# Substitutions in a minibinder against human RPABC3

The target is human RPABC3, a subunit of DNA-directed RNA polymerases I, II and III.

Target sequence: AGILFEDIFDVKDIDPEGKKFDRVSRLHCESESFKMDLILDVNIQIYPVDLGDKFRLVIASTLYEDGTLDDGEYNPTDDRPSRADQFEYVMYGKVYRIEGDETSTEAATRLSAYVSYGGLLMRLQGDANNLHGFEVDSRVYLLMKKLAF

Starting binder sequence: MKPLQQLILKQEGYSVYVNVYKDGDKVFVIIDVSEVDDEKYKKFVKKALVEQYIEIFKNISYDSLLLSEDEIKEFHIIVFDGGNWTEIILKN

The predicted pose of the binder on its target:
């Protein structure tokens, strides 16, 4: 309920084209289970990430675990469980572009979903069946937790 | 008002919240460390986040905030810590 995408990613490269800021790195990640490719900007000063790290990634439309729509405003009196409680790094952003490969004739269609988290980019690319929940102009949460070995 | 950026950092029961808003030609960066009990970590996180937003303003690099530099005249960096707050104002 409210989860648009979920997978485990392996960090394969960091800042291959150089850094935009000292405090932000662009991660290039791959998933083994769904053959997904991920490019993700992360504030690595406060959330360090190294080559070879693995992390759980969830993209959700709401932080409420029961899937109740949230209005994007903080409510300090709300004691309902939050999805953020199980994760270490959470960003709020907007889907601004979705691309497909319309020339594919034999494999599952591949899509690219682009999200901006206040200017920090995510590109999530893979089988369209894994990306059906993404819609241009919708707001999403990215939830991330590094996995222990 | 919907934020331009929101960040939540959770580590071992500690929570740090950042919300960024634009109001006209001003940007407000609200950093809330009220839920961080470890004073050493709290000082580290406050410094790191404040320095990040100072760097954004100083370098006139608004790409991470999807802003035009021509429209912004002030950055207000506000740190909340258990009911106390401090403010740093940067101006063009």
């Amino acid at each position: 309920a409210g989860i648009l995408f979920e997978d485990i990613f392996d960090v394969k490269d960091i800042d291959p084209e150089g850094k935009k800021f000292d405090r932000v790195s662009r991660l290039h990640c791959e998933s083994e289970s769904f053959k997904m490719d991920l490019i993700l900007d992360v504030n690595i000063q406060i959330y360090p990430v190294d080559l070879g790290d693995k992390f759980r990634l969830v993209i959700a439309s709401t932080l409420y675990e029961d899937g109740t729509l949230d209005d994007g405003e903080y409510n300090p009196t709300d004691d309902r469980p939050s999805r953020a409680d199980q994760f270490e790094y959470v960003m709020y952003g907007k889907v601004y572009r979705i691309e497909g490969d319309e020339t594919s004739t034999e494999a599952a269609t591949r899509l690219s979903a682009y999200v901006s988290y206040g200017g920090l980019l995510m590109r999530l690319q893979g089988d369209a069946n894994n990306l059906h929940g993404f819609e241009v102009d919708s707001r999403v949460y990215l939830l991330m937790k590094k996995l222990a070995f | 008002m919907k934020p331009l950026q929101q960040l939540i950092l959770k580590q071992e029961g500690y929570s740090v919240y950042v919300n960024v808003y634009k109001d006209g030609d001003k940007v407000f960066v609200i950093i809330d460390v009220s839920e961080v009990d470890d004073e050493k970590y709290k000082k580290f996180v406050k410094k790191a986040l404040v320095e990040q937003y100072i760097e954004i303003f100083k370098n006139i690099s608004y790409d991470s905030l999807l802003l035009s530099e021509d429209e912004i005249k002030e950055f207000h960096i506000i740190v909340f810590d258990g009911g106390n707050w401090t403010e740093i104002i940067l101006k063009n």

Every structure and binding outcome here is predicted by computation, not measured.

1. The starting binder has no reliable placement on the target, so its contacts are unknown. Is Ile8Arg/Lys10His, in its first strand, likely to harm binding? No, it is likely neutral, and the start remains the reference, the best design so far. Arg8 forms a salt bridge with target Asp85, and the strand makes backbone hydrogen bonds to target Val90 and Glu88, but these plausible contacts bring no advantage.

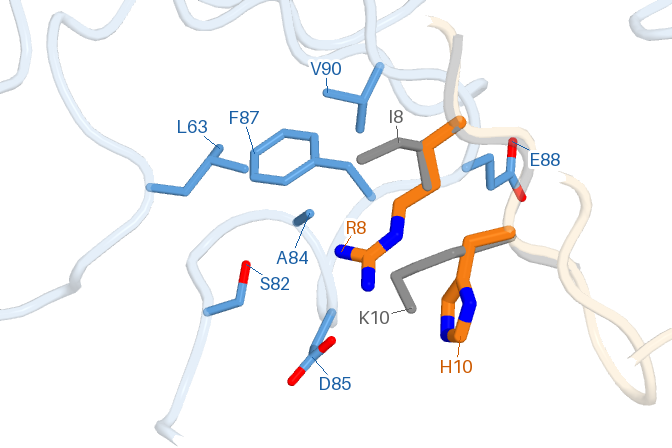
Ile8Arg/Lys10His near target Asp85, Glu88 and Val90, with old side chains gray, new ones orange and target residues blue. The close-ups each come from a single predicted structure, whose polar contacts are dashed; the text goes by what most predictions agree on, which may be fewer bonds.

2. Is predicted binding diminished by Glu55Tyr, in the first helix of the still unplaced binder? No, it is undiminished, but no better, so the reference stays. Tyr55 lies against target Phe21 and hydrogen-bonds to the backbone of target Lys20; this aromatic pairing alone seems insufficient.

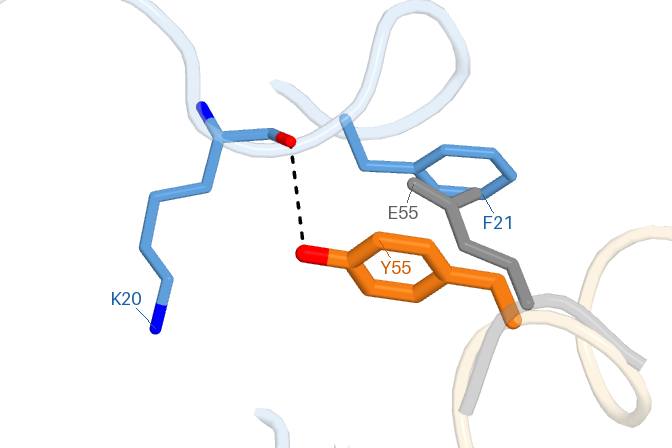
Glu55Tyr near target Lys20 and Phe21, with the old binder overlaid on the new pose.

3. What should we expect from Ile60Gly/Gly82Asp, at two loop positions with no established contacts? Binding is likely slightly impaired relative to the reference, and the pair is dropped. This variant has no dependable placement either, so contacts cannot explain the result.

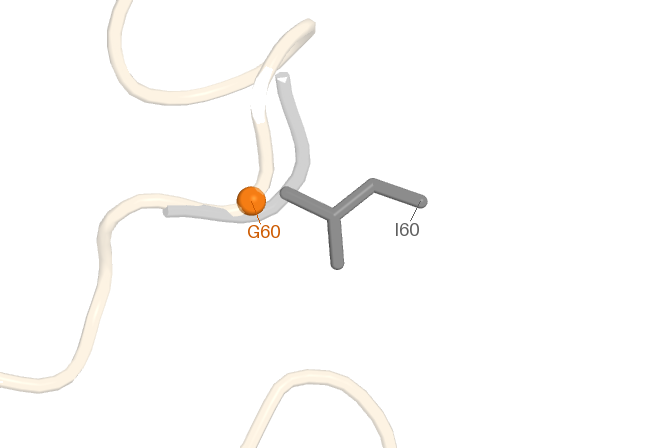
Ile60Gly, with the old binder overlaid on the new pose and no target residue close enough to draw.

4. Does Gln6Val/Gln52Asp, changing both strand and helix of the unplaced binder, improve recognition? No, predicted recognition is about the same, and neither substitution is kept. Val6 rests on target Tyr92 and pairs with its backbone, while Asp52 bonds to target Arg23 and Asn43, without evident benefit.

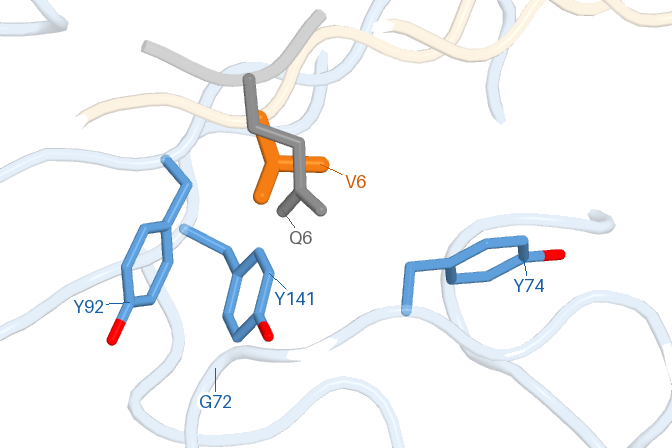
Gln6Val near target Gly72, Tyr74 and Tyr92.

5. How does predicted affinity change with Gln6Lys/Glu55Asp, again at strand and helix positions without known partners? It rises, and this variant becomes the reference. Lys6 pairs with the backbone of target Tyr92, lies against that residue and target Gly72, and hydrogen-bonds to the latter's backbone. Asp55 forms a salt bridge with target Arg23. Anchoring strand and helix together may settle the binder, though neither substitution can take sole credit.

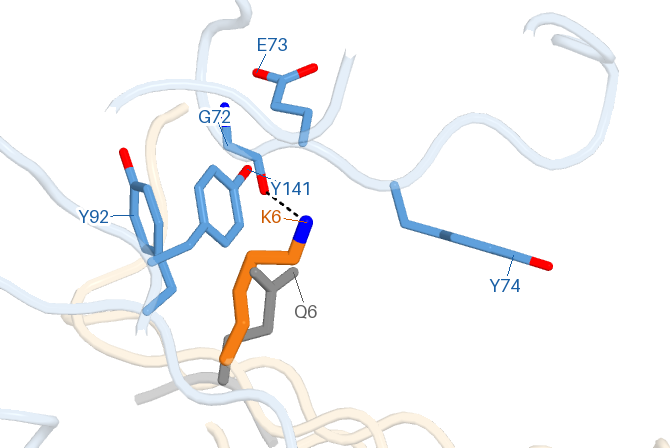
Gln6Lys near target Gly72, Glu73 and Tyr92.

6. Binder Ile8 rests on target Val90 and pairs with its backbone, while loop residue Glu35 has no lasting contact. Does Ile8Val/Glu35Phe hurt? Yes, it hurts predicted binding and is discarded. The binder loses its reliable placement. Valine may be too short to cover target Val90, but the new phenylalanine could also be responsible.

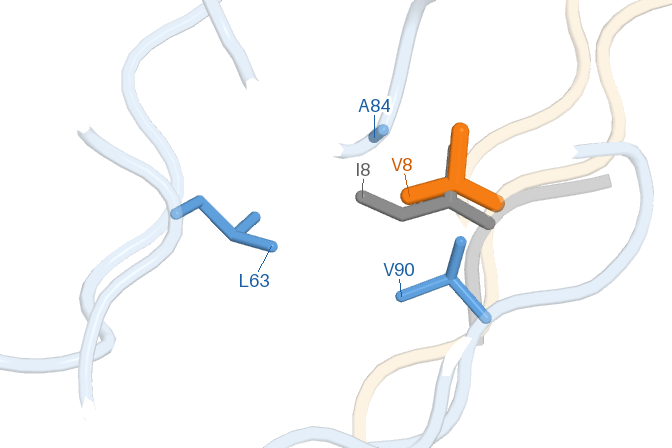
Ile8Val near target Leu63, Ala84 and Val90.

7. In the binder's strand, Gln5 touches target Tyr117 and Gly118 and hydrogen-bonds to the tyrosine's backbone. Is Gln5Met likely to be harmful? No, it is likely beneficial by a large margin, and it joins the reference. Met5 keeps both neighbours without the hydrogen bond, while binder Gln11 loses its packing against target Tyr47. A flexible, nonpolar side chain may fit this patch better and cost less to bury than glutamine.

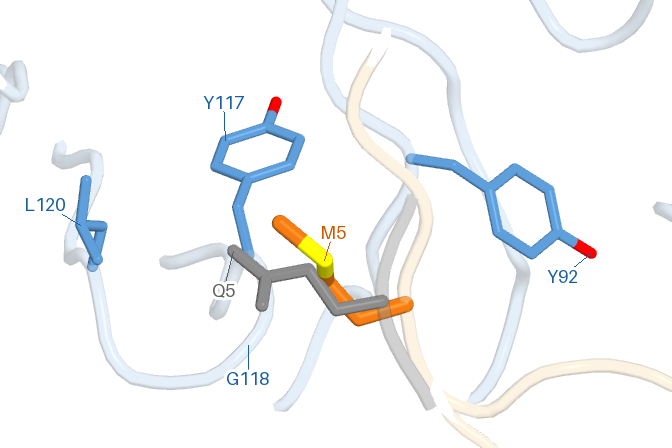
Gln5Met near target Tyr117, Gly118 and Leu120.

8. On the same strand, Leu4 hydrogen-bonds through its backbone to target Arg139, and binder Gln11 grazes target Ile46 and Tyr47. Does Leu4Ile/Gln11Arg diminish predicted binding? No, it is slightly enhanced, and both are carried forward. Ile4 keeps the bond, and Arg11 finds no steady partner. The gain may be indirect, since binder Lys2 now meets target Glu73 and binder Leu65 meets target Gly119.

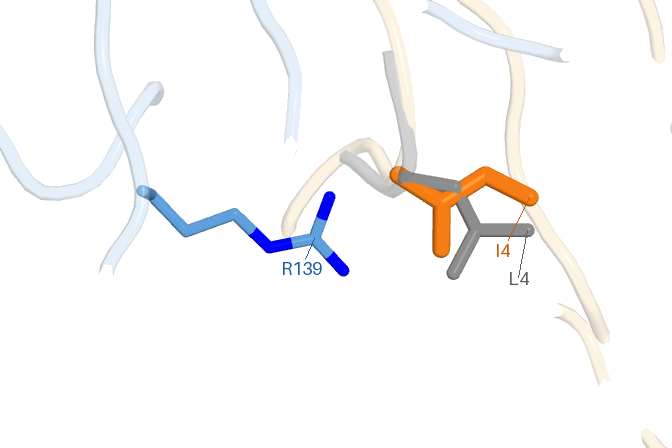
Leu4Ile beside target Arg139.

9. The binder's helical Ile56 leans on target Phe21, and its loop residue Ser64 bonds through its backbone to target Ser116 and Gly119. What should Ile56Val/Ser64Glu do? Binding is likely comparable to the reference, which stands. Val56 only brushes target Phe21 and Gly118, while Glu64 gains a salt bridge with target Lys20 and loses the Gly119 bond. Gains and losses may cancel.

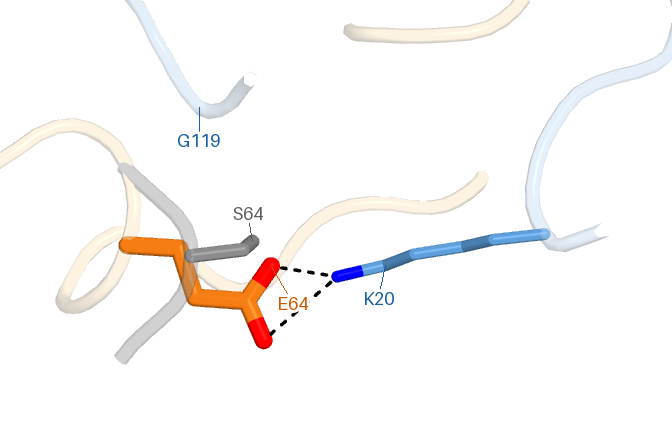
Ser64Glu near target Lys20 and Gly119.

10. Binder Lys6 contacts target Gly72 and Tyr92, and the binder's loop residue Leu66 covers target Tyr96 and Ser116. Does Lys6Gln/Leu66Gly improve recognition? No, predicted recognition worsens, and the reference stays. Gln6 keeps the hydrogen bonds but no longer packs against Gly72, and Gly66, lacking a side chain, leaves Tyr96. Lost packing at either site, or a floppier loop, could be the cause.

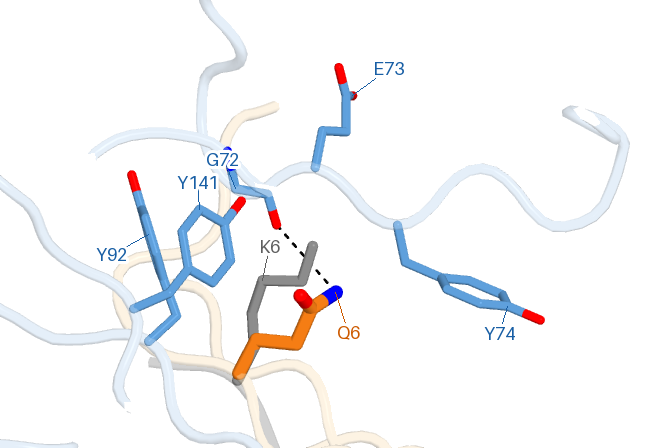
Lys6Gln near target Gly72, Glu73 and Tyr92.

11. Binder Lys10 and Asp55 form salt bridges with target Asp85 and Arg23, respectively, though Asp55 also sits near the like-charged target Asp22. What happens to predicted affinity with Lys10Trp/Asp55Gln? It falls, and the pair is dropped. Trp10 settles on target Ala84 and Val90, and Gln55 on target Phe21. Both salt bridges disappear, and the new packing probably fails to make up for them.

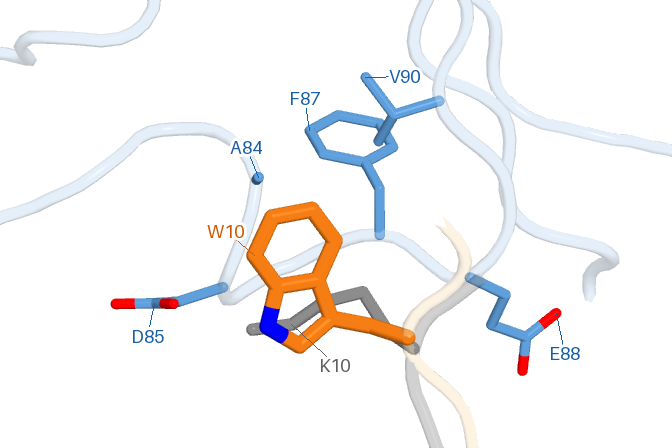
Lys10Trp near target Ala84, Asp85 and Val90.

12. In the binder's helix, Ala48 touches target Gln45, and Ile56 touches target Phe21. Does Ala48Ser/Ile56Val hurt binding? No, it is predicted to help, and this becomes the reference. Ser48 hydrogen-bonds to target Asn43 and Gln45, Val56 skims target Gly118, and binder Arg11, Val45 and Leu49 all reach target Ile46. A small hydroxyl plausibly suits the target's amides, although no variant tests the serine alone.

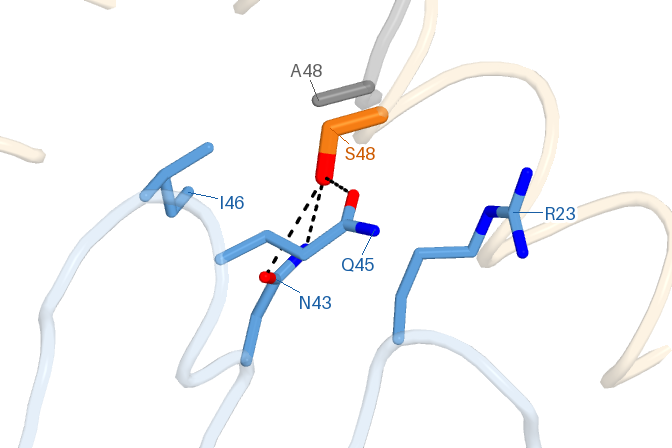
Ala48Ser near target Asn43, Gln45 and Ile46.

13. Binder Met5 nestles against target Met91, Tyr117 and Gly118, and the binder's helical Asn59 against target Phe21. Is Met5Asn/Asn59Lys likely to be harmful? No, likely neutral, and the reference holds. Asn5 hydrogen-bonds to the backbone of target Tyr92, and Lys59 to that of target Lys20. These bonds may offset the lost packing, so a nonpolar residue at position 5 is not the only workable choice.

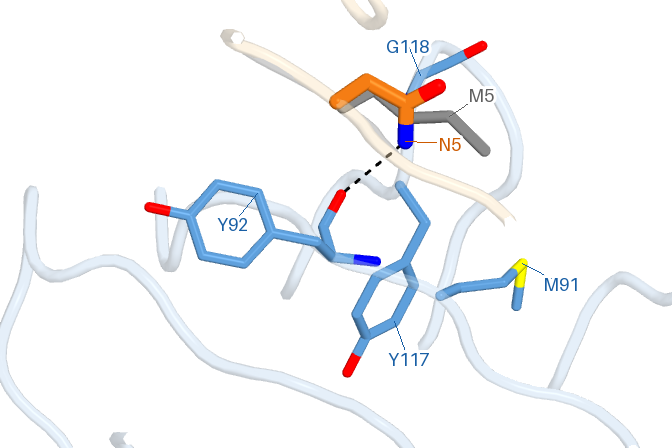
Met5Asn near target Met91, Tyr92, Tyr117 and Gly118.

14. Lys22, in the binder's second strand, has no regular partner, and binder Ser64 bonds through its backbone to target Ser116. Is predicted binding diminished in the Lys22Val/Ser64Glu variant? No, it is about the same, and neither is kept. Val22 also lacks a partner, and Glu64 preserves the bond, which presumably needs no particular side chain.

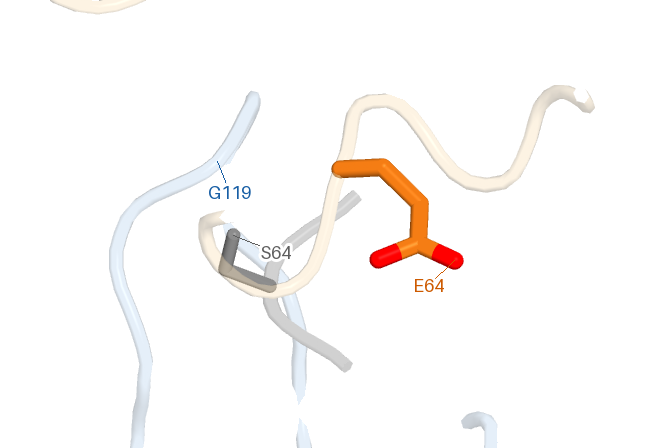
Ser64Glu near target Gly119.

15. Binder Ile4 meets target Arg139 through a backbone hydrogen bond. What outcome should we expect from Ile4Trp? Binding is likely comparable to the reference, so isoleucine stays. Trp4 makes the same bond, and its large ring apparently finds nothing to grip.

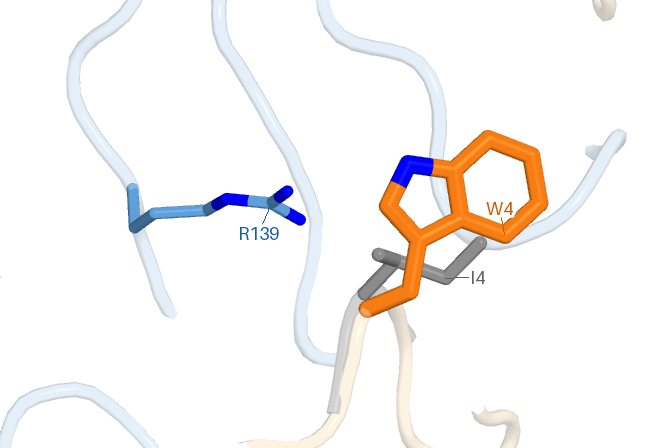
Ile4Trp beside target Arg139.

16. With binder Asn59 on target Phe21 and binder Ser64 bonded to target Ser116, does Asn59Lys/Ser64Glu improve recognition? No, predicted recognition is unaffected, and the reference stays. Lys59 adds a hydrogen bond to the backbone of target Lys20, while Glu64 loses steady contact, perhaps an even trade.

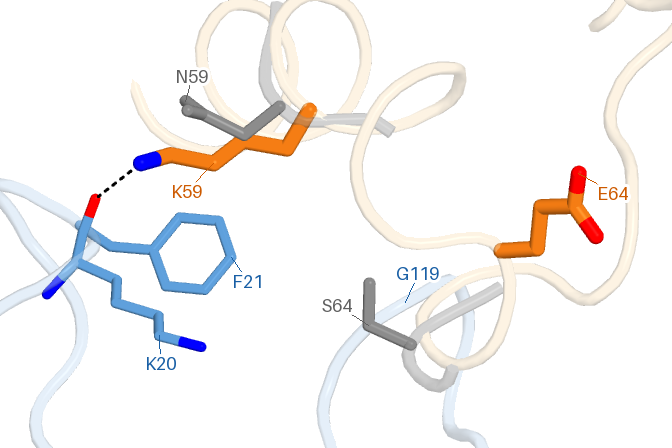
Asn59Lys/Ser64Glu near target Lys20, Phe21 and Gly119.

17. Binder Ser64 bonds to target Ser116, and its neighbour Leu65 lightly brushes target Ser116, Gly118 and Gly119. How does Ser64Thr/Leu65Thr change predicted affinity? It holds steady, and the pair is not adopted. Thr64 loses its hold, but Thr65 hydrogen-bonds to target Ser116 and rests on target Tyr96, so the loop seems merely to shift its grip.

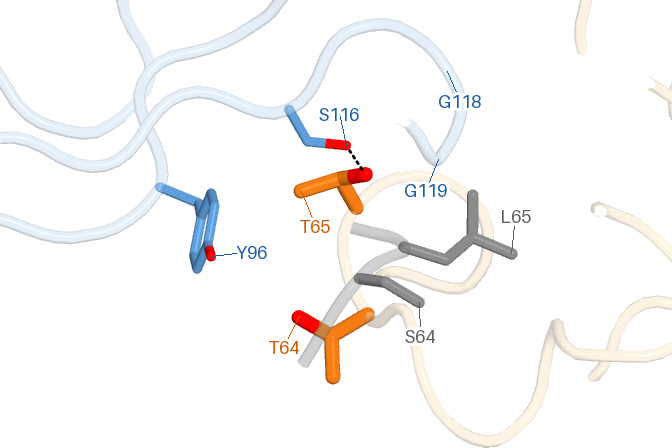
Ser64Thr/Leu65Thr near target Tyr96, Ser116, Gly118 and Gly119.

18. Binder Ile8 sits on target Val90, and binder Leu66 on target Tyr96 and Ser116. Does Ile8Tyr/Leu66Trp hurt? No, predicted binding is essentially unchanged, and the reference stands. Tyr8 keeps the backbone pairing and also reaches target Ala84, Trp66 moves to target Gly118, and binder Lys10 loses its salt bridge. The added bulk appears to exchange some contacts for others.

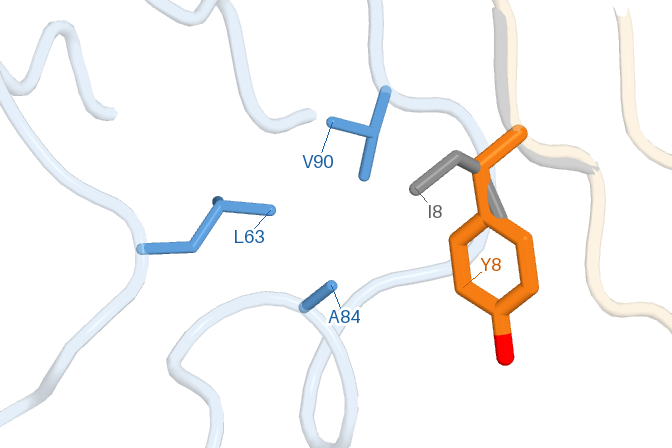
Ile8Tyr near target Leu63, Ala84 and Val90.

The best design overall is variant 12, which carries Leu4Ile/Gln5Met/Gln6Lys/Gln11Arg/Ala48Ser/Glu55Asp/Ile56Val. It is predicted to bind far better than the start, with a confidently modelled interface.

Final sequence: MKPIMKLILKREGYSVYVNVYKDGDKVFVIIDVSEVDDEKYKKFVKKSLVEQYIDVFKNISYDSLLLSEDEIKEFHIIVFDGGNWTEIILKN

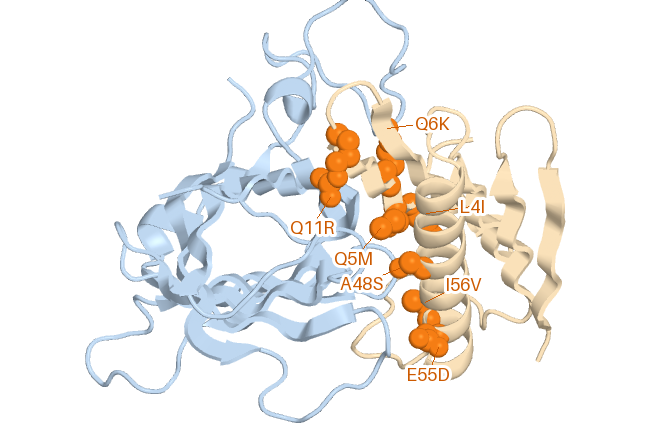
The final complex, with the target pale blue, the binder pale orange and side chains that differ from the start as orange spheres.

What, then, does this target want? The predictions favor a binder strand whose positions 6, 8 and 10 pair with the backbone of target Tyr92, Val90 and Glu88. Methionine at 5, against target Met91, Tyr117 and Gly118, gives the clearest single gain. Paired substitutions also support lysine at 6, a side chain at least as large as isoleucine at 8, and lysine at 10 facing target Asp85.

On the helix, the predictions favor a small hydrogen-bonding residue at 48 beside target Asn43 and Gln45, and aspartate at 55. In the final model, Asp55 rests on target Phe21, binder Glu51 supplies the salt bridge to target Arg23, and nonpolar side chains cover target Ile46. In the loop, leucine at 66 covers target Tyr96.

The predictions argue against shrinking binder positions 8 or 66, or removing the charges at 6, 10 and 55, although each warning comes from a paired change. They show nothing gained from extra bulk at 4 or from the substitutions tried at 59, 64 and 65.